An aspartate on a strand of this bacterial DUF2442 domain-containing protein sits at the heart of the site, with other acidic residues and a pair of phenylalanines nearby. The binder is a 66-residue minibinder. All structures, and all judgments of stronger, weaker or unchanged binding, are computed rather than measured.

Target sequence: MNPRIQAVQTTEDYRLLLQFTNGEQGVYDCSALLDFGVFKELRDKQYFKLASVDNGTVVWPHEQDICPDTLYLDAVKIERAS

Starting binder: DRFLHREPVDLSLSKSELRNLAYRILSDLGIRPLYIRIEDNIIFVTKFYRNYYFVIENGEIFLYEQ

Predicted structure:
Amino acid sequence: MNPRIQAVQTTEDYRLLLQFTNGEQGVYDCSALLDFGVFKELRDKQYFKLASVDNGTVVWPHEQDICPDTLYLDAVKIERAS
Amino acid sequence: DRFLHREPVDLSLSKSELRNLAYRILSDLGIRPLYIRIEDNIIFVTKFYRNYYFVIENGEIFLYEQ
């Protein structure tokens, strides 16, 4: 099973800065999601920044979430001290 | 609708625990959705062009493909 999300921060350009439970960090670009369904609401930057971690997944207040395997597998990994 | 999977489920799980269980089951089956949404005893699973759902009934969780 892939690592889950331990921490999340947002950027002004629709990216998630992710820390994973295995100590890795990555950047996930949400821009491509903003055209799809419930994710259209994320276009509001004040709403987008409300992202939080809930039991290893990233969620927003109106019950949007992103598959945690997608976040781990598709995030651009950055070097992280263990 | 196509039946894919069933297993026992603890009915005391919180919503966030159910979300984790659903993603674990999907991962074990090689299914990587975009997101899920929980309404009562049903968990809707959305992919770009294909949908699945879980049904919780009688202490078991069932997975179907629409």

That aspartate, the target's Asp65, meets both the binder's helix, at Arg19 and Tyr23, and its second strand, at Tyr35 and Ile36. Each candidate changes the best binder so far, the incumbent, and is compared with it.

Asn20Glu + Arg37Lys changes a helix asparagine that hydrogen-bonds to the backbone of target Asn55 and a strand arginine that grazes target Glu63. Predicted binding is greatly improved, and this becomes the incumbent. Glu20 rests against Asn55 without that bond, and Lys37 has no lasting partner, so the contacts do not explain the gain.

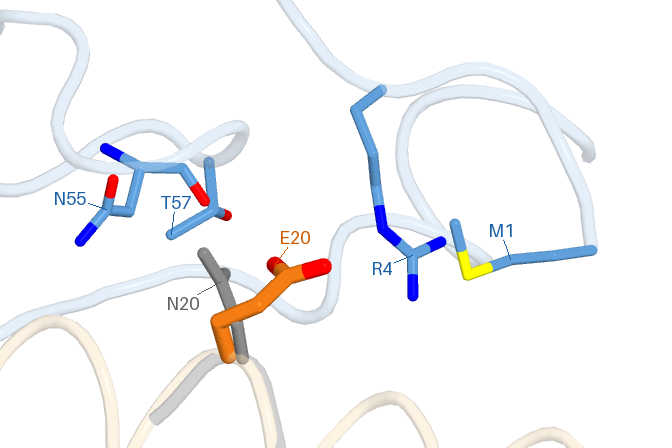
Asn20Glu near target Arg4, Asn55 and Thr57, with the old side chain gray, the new one orange and target residues blue. In every panel, a dashed line is a polar contact in that particular model; the discussion ignores those that don't recur across predictions.

Tyr35Gly removes a second-strand ring that lies against target Val38 and Phe39. The modelled interface improves, and the change is kept. Gly35 only brushes the target, but the binder shifts: Arg19 gains a salt bridge to target Glu63, and Glu20 and Tyr23 gain hydrogen bonds to target Asn55 and the Asp65 backbone, while Ser16 and Ser27 lose theirs. Removing bulk may let the binder settle more favorably.

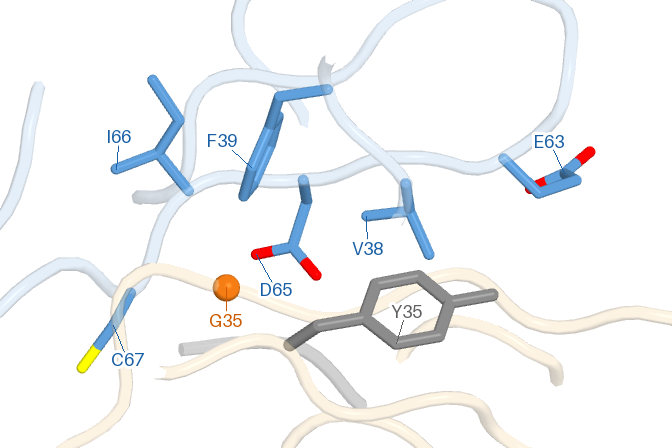
Tyr35Gly beside target Val38, Phe39 and Asp65.

Phe48Leu replaces a loop ring touching target Phe36. Predicted binding is essentially unchanged, and the incumbent stays. Leucine reaches Phe36 too, suggesting that this contact needs no aromatic ring.

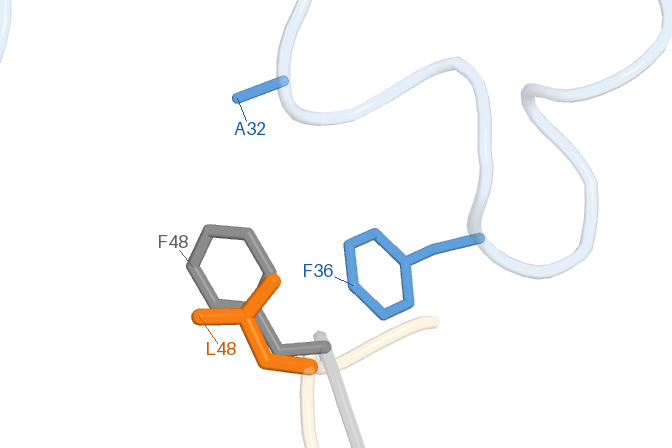
Phe48Leu near target Ala32 and Phe36.

Pro33Tyr + Thr46Tyr alters a loop proline contacting target Cys67 and Thr70, and a third-strand threonine set against the target's Phe36 to Phe39 stretch. The pair is predicted to weaken binding severely. No reliable bound arrangement emerges, perhaps because one or both rings are too large to fit.

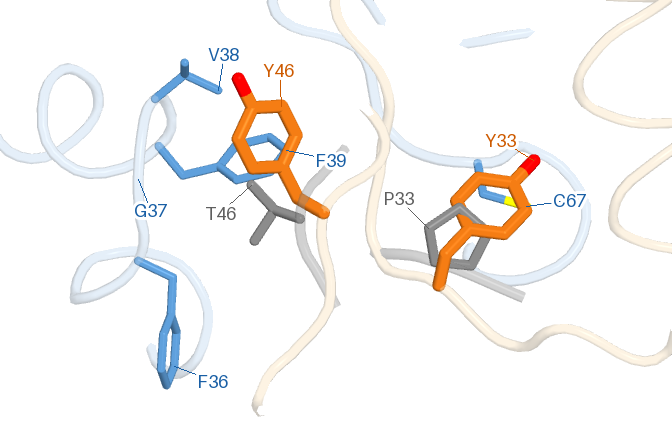
Pro33Tyr + Thr46Tyr with target Phe36, Val38, Phe39 and Cys67.

Ile36Val + Ile38Tyr changes strand residues whose backbones pair with target Asp65 and Glu63, respectively. The modelled interface deteriorates. The pairing survives, but binder Arg19 loses Glu63 and binder Tyr23 loses the Asp65 backbone, so these strand side chains may help position the helix.

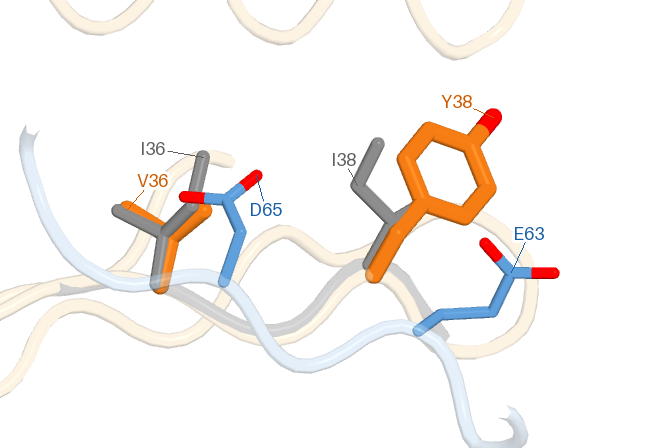
Ile36Val + Ile38Tyr alongside target Glu63 and Asp65.

Arg32Lys + Tyr49His involves two loop residues. The arginine lies along target Asp69, Thr70 and Leu73 and forms a salt bridge with Asp74, while the tyrosine touches target Phe36. Predicted binding is sharply reduced. Neither replacement holds a contact, and binder Pro33 no longer rests on target Cys67. Either change could be responsible.

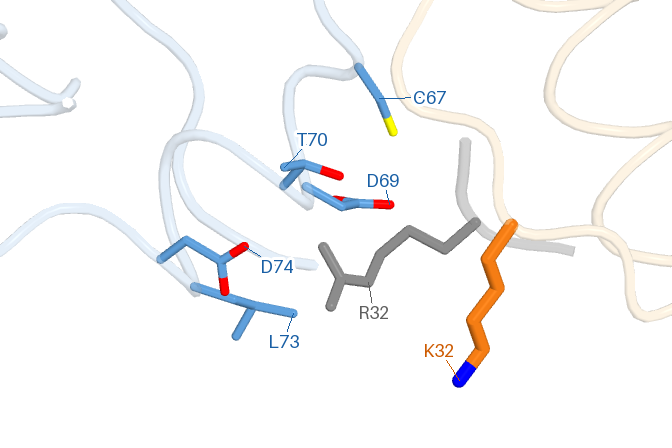
Arg32Lys near target Asp69, Thr70, Leu73 and Asp74.

Lys37Asn shortens a strand residue that, in the incumbent's shifted position, lies against target Val38, His62, Glu63 and Gln64. The modelled interface deteriorates markedly. Asparagine retains only Val38, and binder Arg32, Leu34 and Thr46 also lose contacts. Lysine's length probably lets it span this patch, and its charge may suit the acidic surroundings.

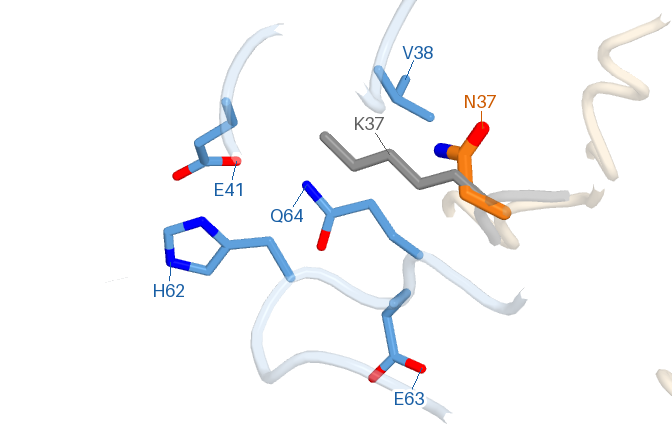
Lys37Asn among target Val38, His62, Glu63 and Gln64.

Thr46Ser takes a methyl group from the threonine that touches target Phe36, Gly37 and Phe39 and hydrogen-bonds to the Val38 backbone. It is predicted to weaken binding. Serine keeps the bond and Phe39 but loses Phe36 and Gly37, which suggests that the methyl supplies useful packing.

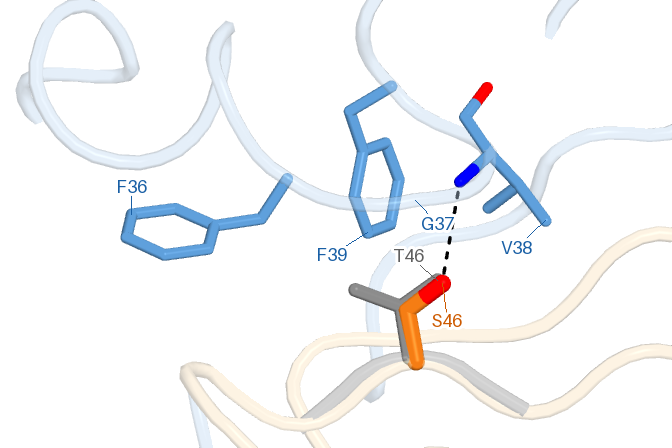
Thr46Ser beside target Phe36, Gly37, Val38 and Phe39.

Phe3Leu + Thr46Ile + Tyr49Asp changes a first-strand residue with no stable target contact, the same threonine, and the tyrosine on target Phe36. Predicted binding is reduced. Ile46 meets target Phe36, Val38 and Phe39 but lacks the hydrogen-bonding hydroxyl, and Asp49 leaves Phe36. Both losses are plausible causes, though their effects cannot be separated.

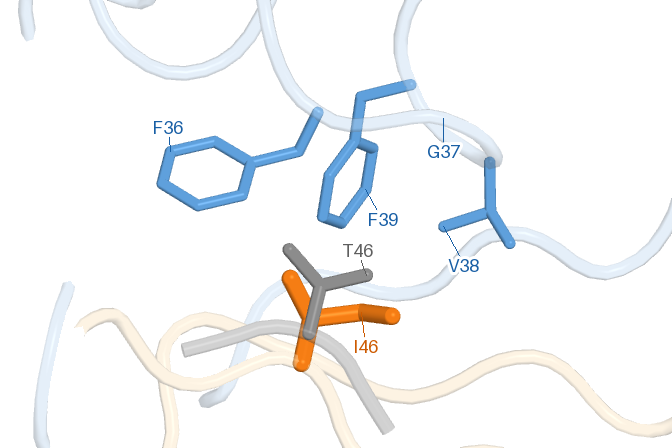
Thr46Ile with target Phe36, Gly37, Val38 and Phe39.

Phe44Lys + Thr46Ile pairs that threonine change with replacement of a third-strand ring resting on target Val38. The modelled interface deteriorates greatly. Ile46 again lacks the hydrogen bond, and Lys44 finds no steady partner. A charged side chain probably covers the nonpolar Val38 poorly, although its effect is not isolated.

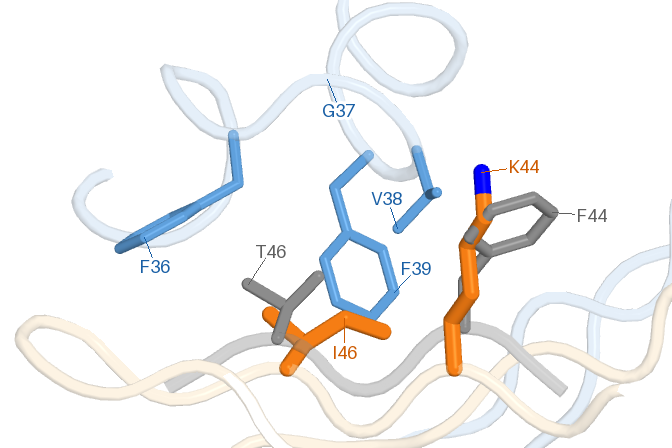
Phe44Lys + Thr46Ile near target Phe36, Val38 and Phe39.

Gly35Asn + Ile36Tyr enlarges the glycine skimming target Phe39 and Asp65 to Cys67, and the isoleucine paired with the Asp65 backbone. Predicted binding is greatly reduced. The binder cannot be placed with confidence, possibly because added bulk obstructs strand pairing.

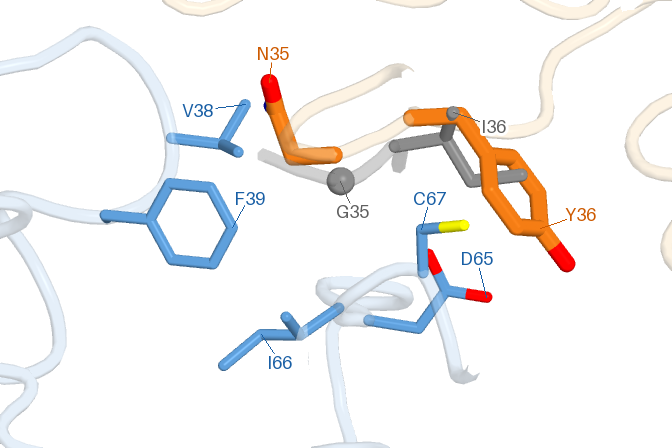
Gly35Asn + Ile36Tyr beside target Phe39, Asp65, Ile66 and Cys67.

Arg32Thr changes only the loop arginine that hydrogen-bonds to target Thr70 and pairs with Asp74. This is predicted to weaken binding. Threonine merely grazes target Cys67 and Thr70. Since lysine also fails to hold this patch, arginine's reach and broad guanidinium group probably matter beyond charge alone.

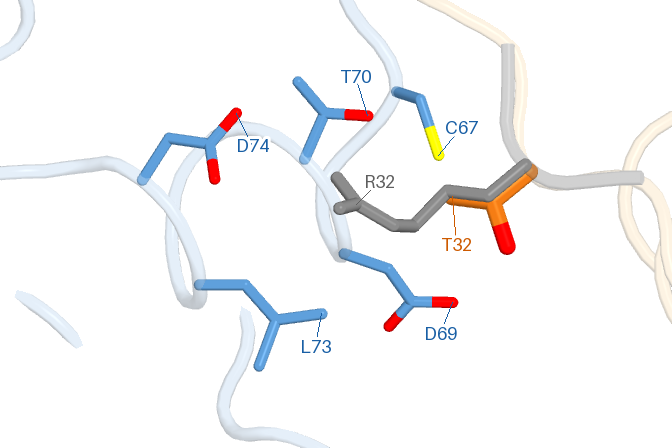
Arg32Thr with target Cys67, Thr70, Leu73 and Asp74.

Arg19Lys + Tyr23His changes the helix, where the arginine forms salt bridges with target Asp54, Glu63 and Asp65, and the tyrosine lies on target Pro68 and hydrogen-bonds to Asp65 and Cys67. The modelled interface deteriorates sharply. Lys19 holds only Glu63, which binder Lys15 loses. His23 still bonds to Asp65 but gives up the bonds to the target backbone. The smaller groups seem unable to sustain the whole network.

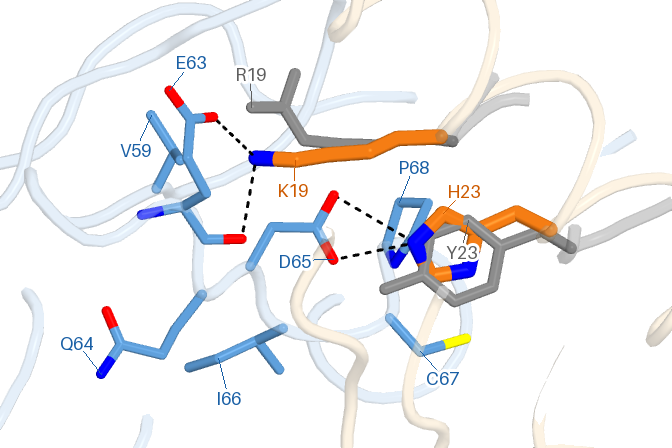
Arg19Lys + Tyr23His facing target Glu63, Asp65, Cys67 and Pro68.

Glu20Lys + Tyr23Lys replaces that tyrosine and the helix glutamate bonded to target Asn55. The candidate is predicted to weaken binding greatly. No dependable complex results, suggesting that extra positive charge cannot stand in for specific contacts, even on an acidic surface.

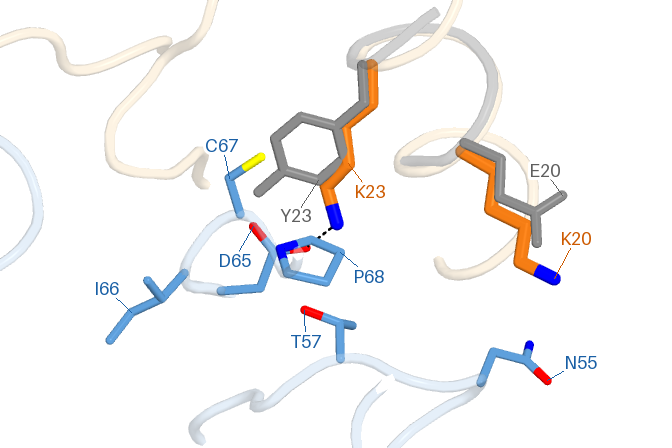
Glu20Lys + Tyr23Lys near target Asn55, Asp65, Cys67 and Pro68.

Leu34His + Phe44Tyr + Tyr49Ile changes two strand residues and a loop residue, which touch target Phe39, Val38 and Phe36, respectively. Predicted binding is improved, and the candidate becomes the incumbent. His34 keeps the backbone pairing with target Cys67 and now leans on target Leu33 instead of Phe39, while Tyr44 and Ile49 retain their predecessors' partners. The fit to this nonpolar patch may be better, but no single change can take the credit.

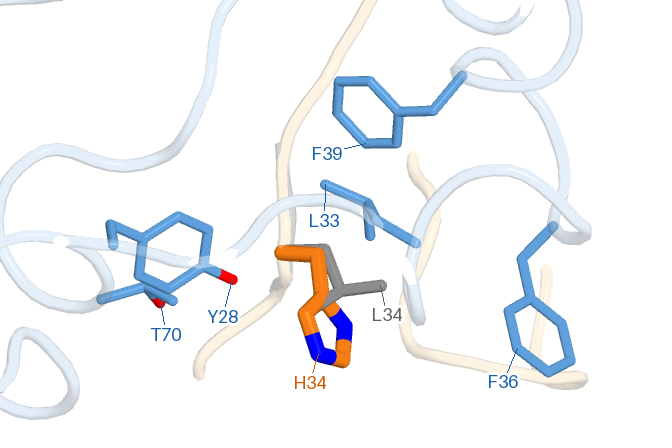
Leu34His among target Tyr28, Leu33, Phe36 and Phe39.

Arg32Lys + Lys37Gly + Asn51Gln alters the arginine paired with target Asp74, the lysine spanning target Val38 and His62 to Gln64, and a fourth-strand asparagine that brushes target Gly37. Predicted binding is severely reduced. No convincing bound position is found. The result fits the earlier losses at binder positions 32 and 37, while the part played by Gln51 is unknown.

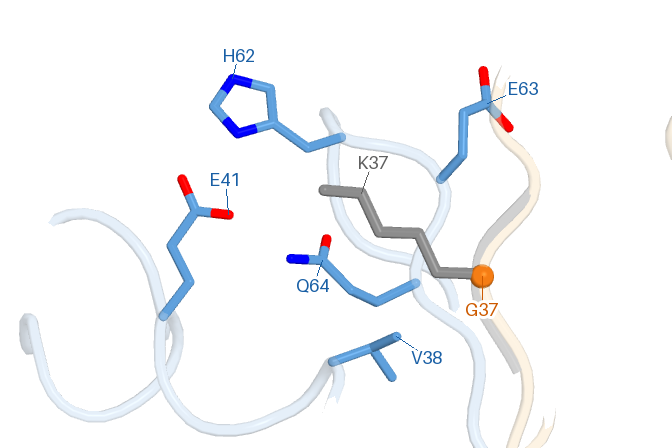
Lys37Gly near target Val38, His62, Glu63 and Gln64.

The best design overall carries Asn20Glu + Leu34His + Tyr35Gly + Arg37Lys + Phe44Tyr + Tyr49Ile. Its interface is modelled with confidence, and predicted binding is greatly improved over the start.

Final binder: DRFLHREPVDLSLSKSELRELAYRILSDLGIRPHGIKIEDNIIYVTKFIRNYYFVIENGEIFLYEQ

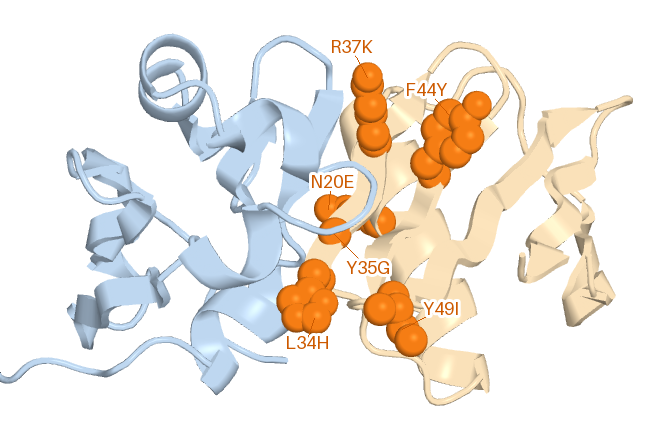
The final complex, with the target pale blue, the binder pale orange and side chains that differ from the start as orange spheres.

The predictions favor a binder whose backbone at positions 34, 36 and 38 pairs with target Cys67, Asp65 and Glu63, with glycine at 35, isoleucines at 36 and 38, and a long lysine at 37. The target's acidic residues are best served by Arg19 and Tyr23 around its Asp65, and by Arg32 reaching its Asp74. Glu20 supplies a hydrogen bond to target Asn55.

Over the target's nonpolar Leu33 to Phe39 patch, the favored binder has threonine at 46, offering both a hydroxyl and a methyl, along with histidine at 34, an aromatic ring at 44 and hydrophobic side chains at 48 and 49. The predictions argue against shortening positions 32, 37 or 46. On the less direct evidence of combined changes, they also disfavor large rings at 33, 36, 38 or 46, charges at 44 or 49, and lysines in place of the helix residues at 19, 20 and 23.